Researcher: Which surface of the target does this nanobody cover?

Modeller: It covers a patch of strands, loops and a neighbouring helix on a DUF192 domain-containing protein from Pseudomonadota. All structures and effects on binding here are computed by a model, and none is measured.

Researcher: The target sequence is: MYRVDAEVAETSGRRAQGLMGRERLLPHEGMVFVFPEQRAHCMWMRNTPLPLSVAFIDEAGRIINIEQMQPHTEDNHCAARPARYALEMNLGWFAQKGLGPGATVRGLKALPPPQ

The starting nanobody is: QVQLVESGGGLVQAGGSLRLSCAVSGRTLSRYFSGWFRQAPGKEREFVATIASRGDYTLYADSVKGRFTISRDTAKNMVFLQMNSLKIEDTALYYCAVQEPDPNSRYFNWDDMSYWGQGTQVTVSS

Predicted structure:
């Protein structure tokens, strides 16, 4: 069991901004996106200098898939099935912790509702 | 500006096949999702299939899964829909669509389409 200290992107403005322009993230820090719709959301790394991993997460809190994302790239990284959340951590964090598809992320239902 | 021109529609017997084509001009396909949607008379437009910018993700509506295949040729800036085992229920106006995501946003949805063609009619008869 691993704890994360995640900023919450529950508004459209916060989700759009994400970690753009952010140059530093401590090893246990991240950002959780709370989407108003359960959809196959996609992300890219435009204006994002941090190398990141993203886990797409369903309504039940289970990881669907994990994508590795290089800084300043415009490749599409999409949920393999409809996702309610996305959790961004430093690149390789999930692999280092042995976490993959099917792993459970707890505490998501206590987050602010999406706007 | 961006133009999408569909072709390949027509009349076909149930069980038959058609291949739809969409020529895209004014925009390159290499960075965007492309898709096919359809609208039957008296119904709302519905999603049929989409393909990601790199061609490594495809998604299909349950009603067409296993029968339809979306593909594209980025060098020719074209999107295709191979439709096999056609049913009467597949009768509809078929639209090609392409996405242009907001460059100031970290995320987007693959079915939020920015540009639409005028459609090509597919009619399946018994």
């Amino acid at each position: 069991m691993y704890r994360v200290d995640a900023e919450v992107a529950e508004t459209s403005g916060r989700r759009a901004q994400g970690l753009m322009g952010r140059e530093r993230l401590l090893p246990h820090e991240g950002m959780v996106f709370v989407f108003p719709e359960q959809r196959a959301h996609c992300m890219w790394m435009r204006n994002t200098p941090l190398p990141l991993s993203v886990a797409f997460i369903d309504e039940a809190g289970r990881i669907i898939n994990i994508e590795q994302m290089q800084p300043h790239t415009e490749d599409n990284h999409c949920a393999a099935r409809p996702a309610r959340y996305a959790l961004e951590m430093n690149l390789g964090w999930f692999a280092q912790k042995g976490l993959g598809p099917g792993a459970t992320v707890r505490g998501l239902k206590a987050l602010p509702p999406p706007q | 500006q961006v133009q999408l021109v569909e072709s390949g529609g027509g009349l076909v017997q149930a069980g038959g096949s058609l291949r739809l084509s969409c020529a895209v001009s004014g925009r390159t396909l290499s960075r965007y999702f492309s898709g096919w949607f359809r609208q039957a008379p008296g119904k709302e437009r519905e999603f049929v299939a989409t393909i990601a910018s790199r061609g490594d993700y495809t998604l299909y509506a349950d009603s067409v899964k296993g029968r339809f295949t979306i593909s594209r040729d980025t060098a020719k800036n074209m999107v295709f829909l191979q439709m096999n085992s056609l049913k009467i229920e597949d009768t509809a106006l078929y639209y090609c669509a392409v996405q242009e995501p907001d460059p100031n946003s970290r995320y987007f949805n693959w079915d939020d389409m920015s540009y639409w063609g005028q459609g090509t009619q597919v009619t399946v008869s018994s």

Numbering runs sequentially along each chain, without an antibody scheme. What does the binder mutation Tyr57 to Ser do in CDR2?

Modeller: It scores level with the start, which remains the working design. Tyrosine only grazes target Cys78 and serine only grazes target Asn76, so there seems little to gain or lose.

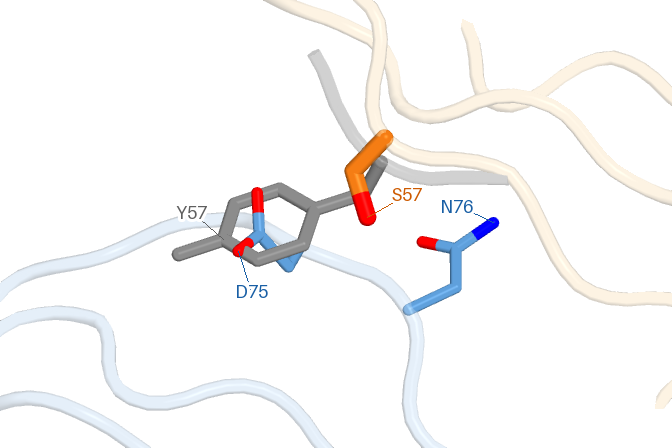
Tyr57 to Ser, with the old binder laid onto the new pose, the old side chain gray, the new one orange, and target Asp75 and Asn76 blue. Dashes in these pictures mark polar contacts in a single prediction; a bond that most other predictions lack is treated as absent in the text.

Researcher: And Tyr57 to Phe, with Asp112 to Val in CDR3?

Modeller: Another tie, so neither is kept. Phe57 rests against target Cys78, while Val112 gives up a salt bridge to target Arg39. The gain and loss may cancel.

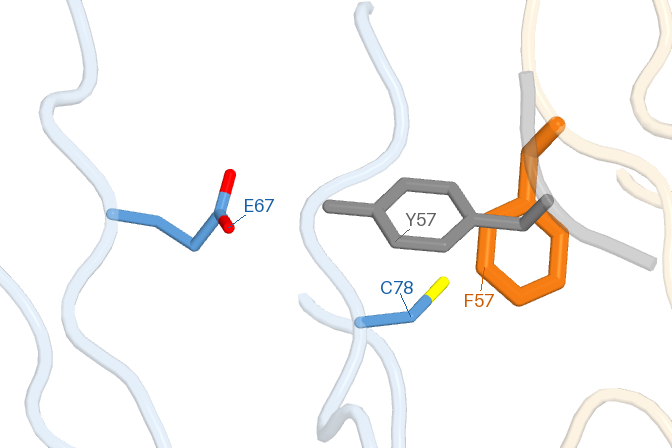
Tyr57 to Phe, with target Glu67 and Cys78.

Researcher: What about Pro101 to Leu and Trp110 to Arg, both in CDR3?

Modeller: That variant comes out ahead in the prediction and becomes the working design. Leu101 lies against target Trp44, which proline hardly reaches, and a greasy side chain suits that ring. Arg110 keeps contact with target Ala40, now through a hydrogen bond between backbones. CDR2 gains contacts with target Glu74 and Asn76, though some packing elsewhere and binder Asp111's salt bridge to target Arg39 disappear. Neither mutation can be credited alone.

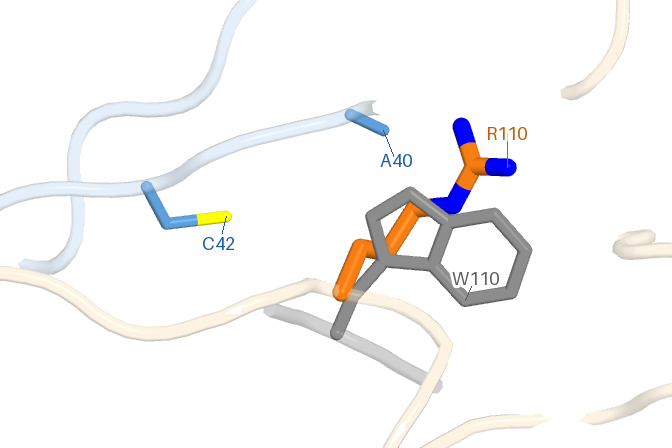
Trp110 to Arg, with target Ala40 and Cys42.

Researcher: From there, how does Tyr57 to Phe fare with Asp102 to Ser in CDR3?

Modeller: It scores far below the working design. Beforehand, Tyr57 sits against target Asn76 and Asp102 just brushes target Trp44. The variant cannot be placed reliably on the target, so there are no new contacts to explain the drop.

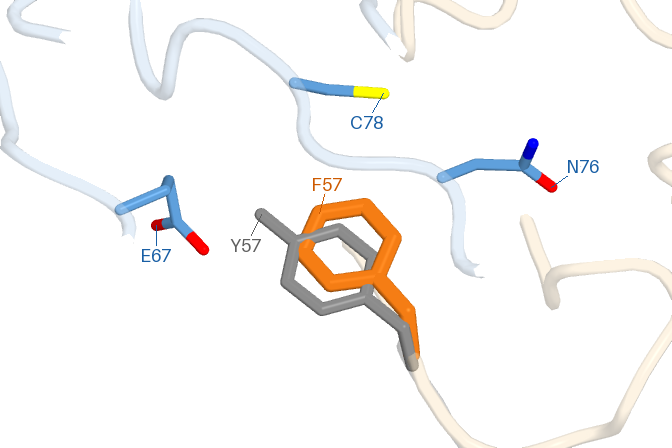
Tyr57 to Phe, laid onto the earlier pose, with target Glu67, Asn76 and Cys78.

Researcher: What happens with Asn104 to Asp and Tyr107 to Phe in CDR3?

Modeller: The pair is inferior by the score. Position 104 stays at the fringe of target Ala16 and Met20. Phe107 still nestles against target Phe35 and Met43 and adds the target's Phe33, but loses tyrosine's hydrogen bond to target Arg15 and its packing against Arg15 and Ala16. The missing hydroxyl is a plausible cause, though the new charge at 104 could contribute.

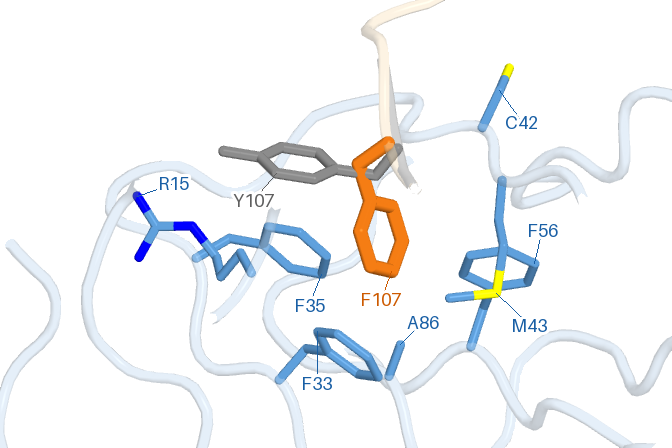
Tyr107 to Phe, with target residues including Arg15, Phe33, Phe35 and Met43.

Researcher: And Asp102 to Gly alone?

Modeller: It comes out far behind, with no dependable pose. Asp102 scarcely meets target Trp44, so direct contacts don't explain this. The aspartate may help hold CDR3 in shape, which would also fit the serine variant.

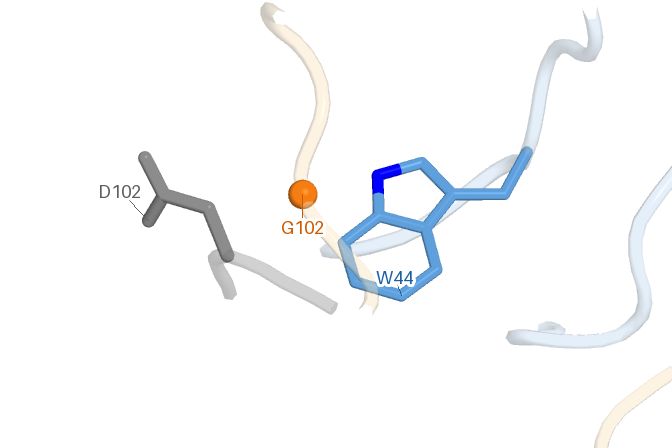
Asp102 to Gly, with target Trp44.

Researcher: How about Asp102 to Ser with Phe108 to Asp, in the same loop?

Modeller: This too scores far below the working design, and its placement is uncertain. Phe108 pairs its backbone with target Cys42 and leans on Cys42 and Asn76. A small charged group seems a poor substitute for that ring, but the mutation at 102 could account for the loss by itself.

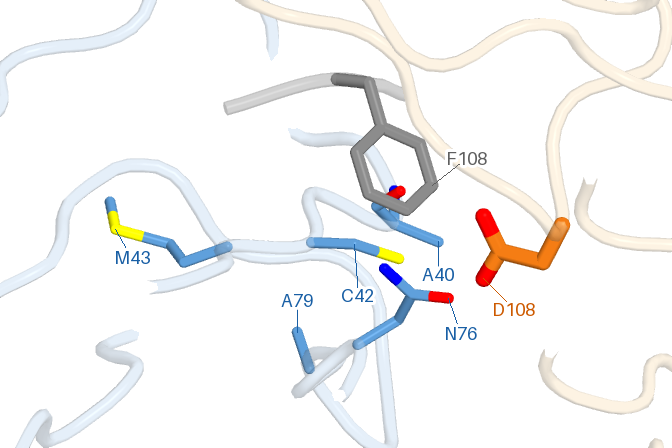
Phe108 to Asp, laid onto the earlier pose, with target residues including Cys42 and Asn76.

Researcher: What does Asn109 to His do in CDR3?

Modeller: It falls far behind in the prediction. Asn109 lies against target Arg39 and hydrogen bonds to it, whereas the variant has no trustworthy pose. Perhaps the rigid ring cannot fit where the amide does.

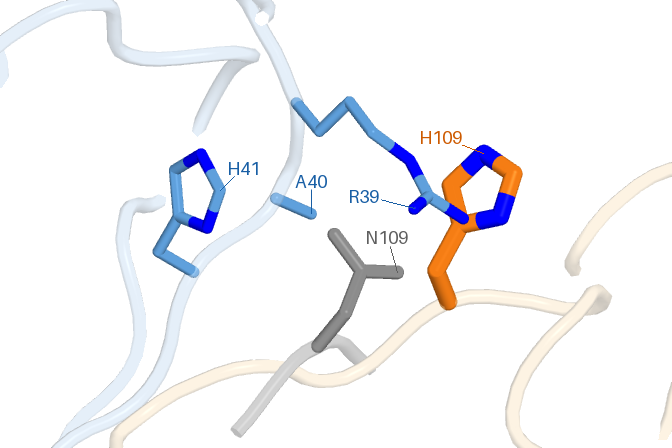
Asn109 to His, laid onto the earlier pose, with target Arg39, Ala40 and His41.

Researcher: And Phe33 to Gly in CDR1, with Arg110 to Thr?

Modeller: By the score, it is far inferior. Thr110 keeps the backbone bond to target Ala40 and adds contacts with target Cys42 and Cys78. Gly33, however, has no side chain to replace the ring that covers target Asn76 and Cys78. That gap is the likelier cause, although the pair doesn't isolate it.

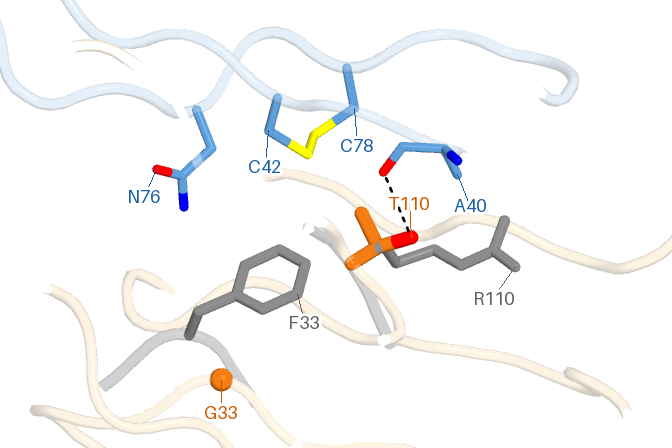
Arg110 to Thr and Phe33 to Gly, with target Ala40, Cys42, Asn76 and Cys78.

Researcher: What about Tyr57 to Ser on the present working design?

Modeller: Here it scores above the working design and is carried forward. Tyrosine's packing against target Asn76 gives way to faint contact with target Asp75 and Asn76, which doesn't explain the gain. The same mutation is neutral in the starting design, so its effect appears to depend on the surrounding sequence.

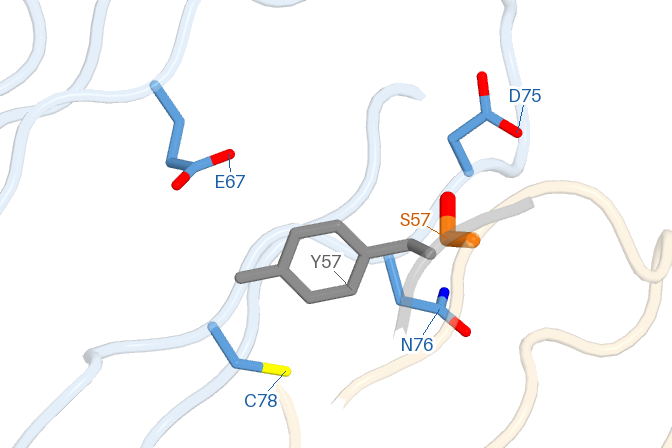
Tyr57 to Ser, with target Glu67, Asp75, Asn76 and Cys78.

Researcher: How do Ser53 to Ala and Gly55 to Ser fare in CDR2?

Modeller: They come out ahead, and both join the working design. Position 53 loses its marginal contact with target Glu74 and Asn76. Ser55 hydrogen bonds to target Asp75, where glycine has no lasting contact, and binder Ser57 settles against that aspartate too. A hydroxyl suits a carboxylate, so this may be the benefit, but Ala53 could share the credit.

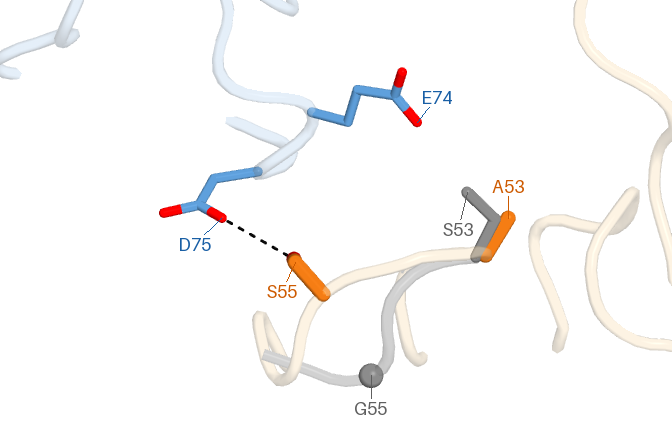
Gly55 to Ser and Ser53 to Ala, with target Glu74 and Asp75 and the old binder laid onto the new pose.

Researcher: And Ser57 to Asp, with Arg106 to Gly in CDR3?

Modeller: That variant scores far below the working design. Gly106 retains the backbone bonds to target Ala16 and Trp44, but loses arginine's salt bridge to target Glu88, its side-chain bond to Trp44's backbone and its packing against Met20 and Thr48. Asp57 also puts a negative charge beside target Asp75. Either could hurt.

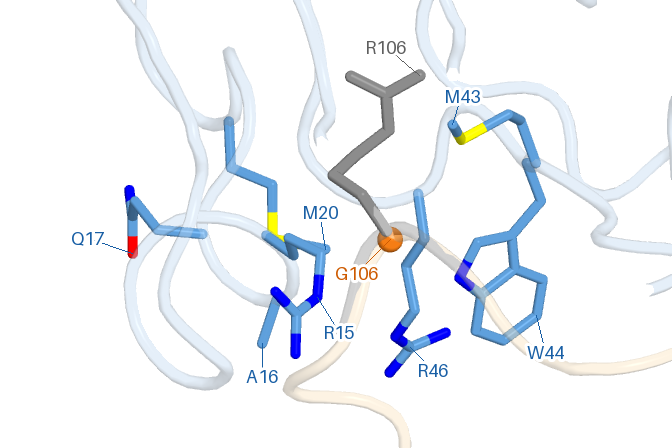
Arg106 to Gly, with target residues including Ala16, Met20 and Trp44.

Researcher: What comes of Phe33 to Tyr with Asn109 to Gln?

Modeller: The score is about unchanged, and the working design stays. Either ring at binder position 33 rests on target Asn76. Gln109 still touches target Arg39 but hydrogen bonds to target His41 instead, suggesting that a longer amide can find another partner.

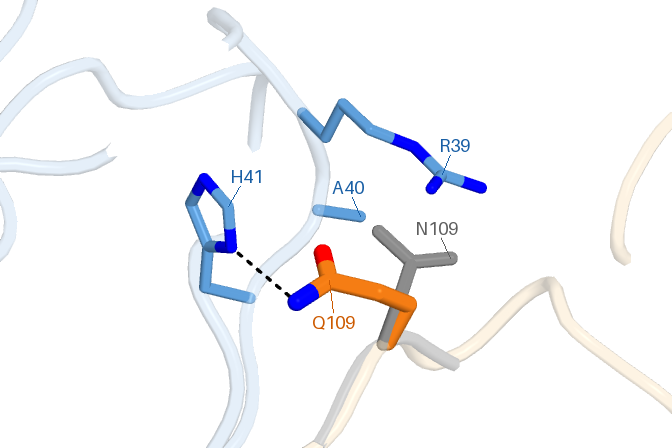
Asn109 to Gln, with target Arg39, Ala40 and His41.

Researcher: And Arg106 to Phe alone?

Modeller: It comes out far behind, without a credible pose. Phenylalanine can supply neither arginine's salt bridge to target Glu88 nor its side-chain hydrogen bond to the backbone of target Trp44. Bulk alone apparently doesn't satisfy this site.

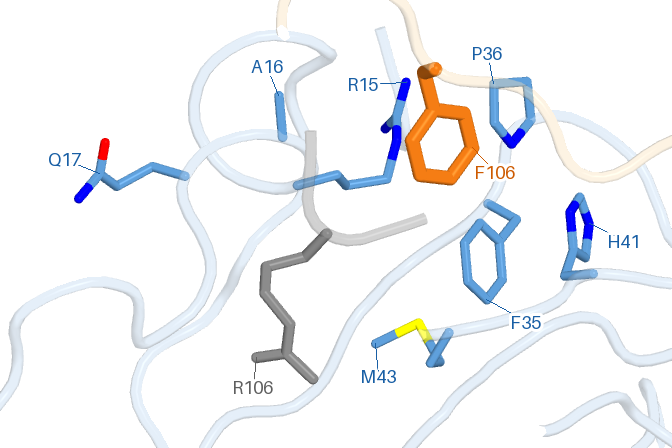
Arg106 to Phe, laid onto the earlier pose, with target residues including Arg15, Ala16, Phe35 and Met43.

Researcher: What about Pro103 to Ser in CDR3?

Modeller: It roughly ties and isn't kept. Serine still lies against target Arg46, although the backbone hydrogen bond to that residue goes. That bond seems dispensable.

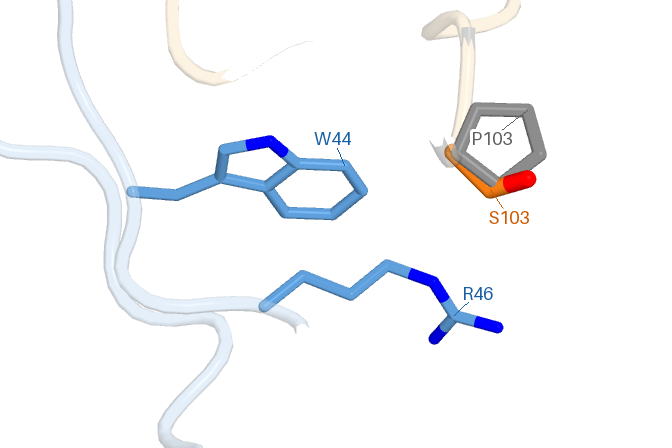
Pro103 to Ser, with target Trp44 and Arg46.

Researcher: How does Phe33 to His do with Ala52 to Leu in CDR2?

Modeller: The variant is far inferior by the score. Leu52 presses on target Asn76, which alanine only skims, while His33 nearly loses touch with it. Binder Ser55 and Ser57 also lose their hydrogen bonds to target Asp75 and Asn76. Leucine may displace CDR2, or histidine may cover this loop less well.

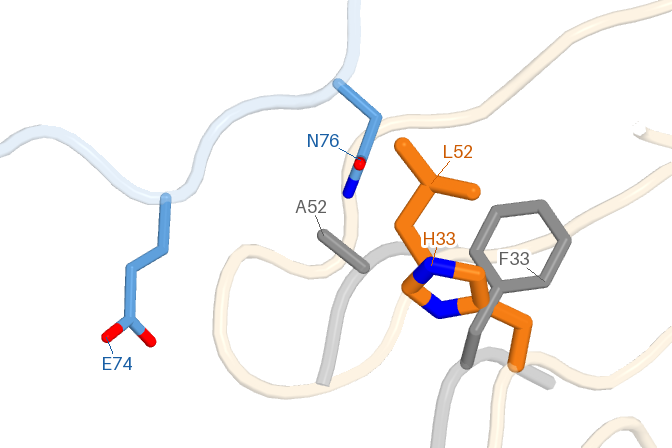
Ala52 to Leu and Phe33 to His, with target Glu74 and Asn76.

Researcher: And Asn104 to Asp with Arg106 to Asp?

Modeller: This scores below the working design. Position 104 remains peripheral. Asp106 keeps the backbone pairing and contact with target Met20, and finds target Gly18 and Leu19's backbone, but loses the bridge to target Glu88. Reversing the charge probably costs something, perhaps softened by the new contacts, though Asp104's share is unknown.

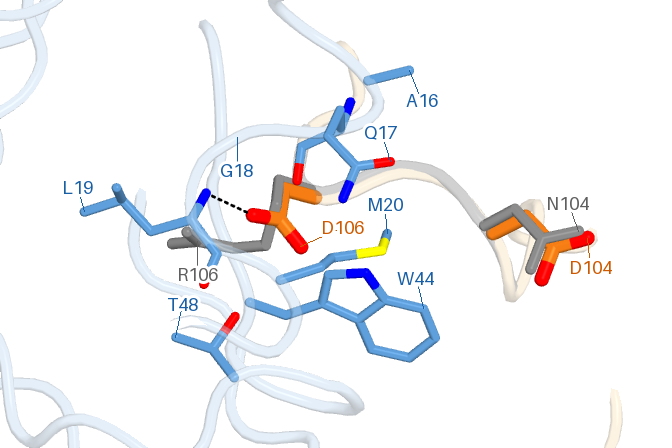
Arg106 to Asp and Asn104 to Asp, with target residues including Ala16, Gly18, Leu19 and Met20.

Researcher: What about Pro103 to Leu with Tyr107 to Phe?

Modeller: It lands far behind in the prediction. Leu103 adds contact with target Trp44 but loses the backbone bond to target Arg46. Phe107 again sits among hydrophobic residues without its bond to target Arg15, and binder Asn109 trades its hydrogen bonds to target Arg39 and Ala40 for one to His41. Both Phe107 variants trail, which points to the hydroxyl without isolating it.

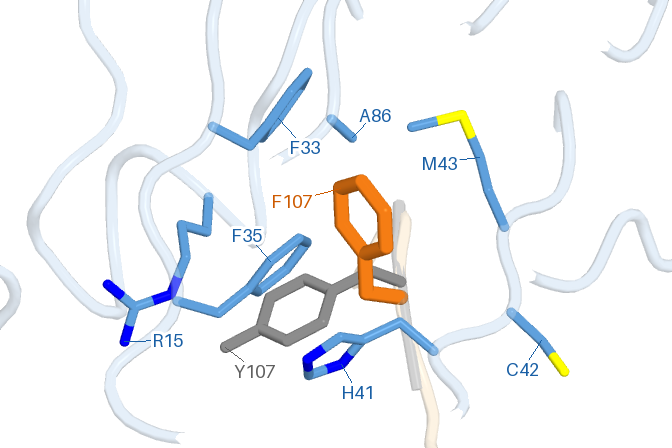
Tyr107 to Phe, with target residues including Arg15, Phe33, Phe35, Met43 and Ala86.

Researcher: Which design is best overall?

Modeller: The one carrying Ser53 to Ala, Gly55 to Ser, Tyr57 to Ser, Pro101 to Leu and Trp110 to Arg. It scores far above the start, and its interface is predicted with confidence.

Its sequence is: QVQLVESGGGLVQAGGSLRLSCAVSGRTLSRYFSGWFRQAPGKEREFVATIAARSDSTLYADSVKGRFTISRDTAKNMVFLQMNSLKIEDTALYYCAVQELDPNSRYFNRDDMSYWGQGTQVTVSS

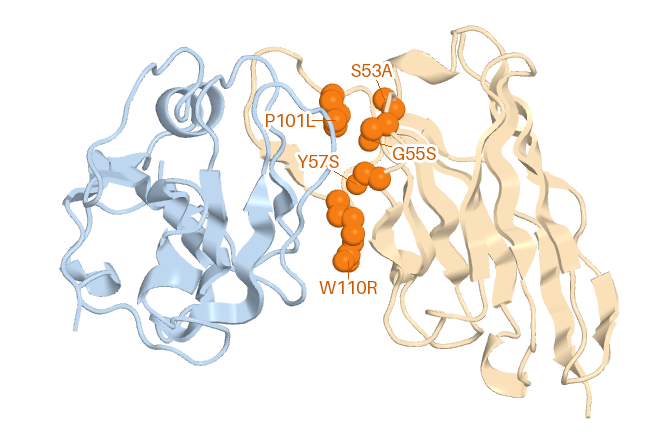
The final complex, with the target pale blue, the binder pale orange and side chains that differ from the start as orange spheres.

Researcher: So what does this target want from a binder?

Modeller: The predictions favor a CDR3 whose backbone bonds to target Ala16, Ala40, Cys42 and Trp44. Along that loop, they favor arginine at 106 for target Glu88, tyrosine at 107 for target Arg15 and the adjoining hydrophobic patch, and an amide at 109 beside target Arg39. The best design also sets Leu101 against target Trp44, Phe108 against Cys42 and Arg110 against Ala40, though none is tested alone. For the target loop around Asp75 and Asn76, they favor phenylalanine or tyrosine at binder position 33 and small hydroxyl side chains at 55 and 57.

They argue against replacing binder Arg106 or Asp102, despite the latter's scant contact, and against histidine at 109. With less certainty, since these come in pairs, they disfavor glycine or histidine at 33, leucine at 52 or 103, phenylalanine at 107, and aspartate at 57, 104 or 108.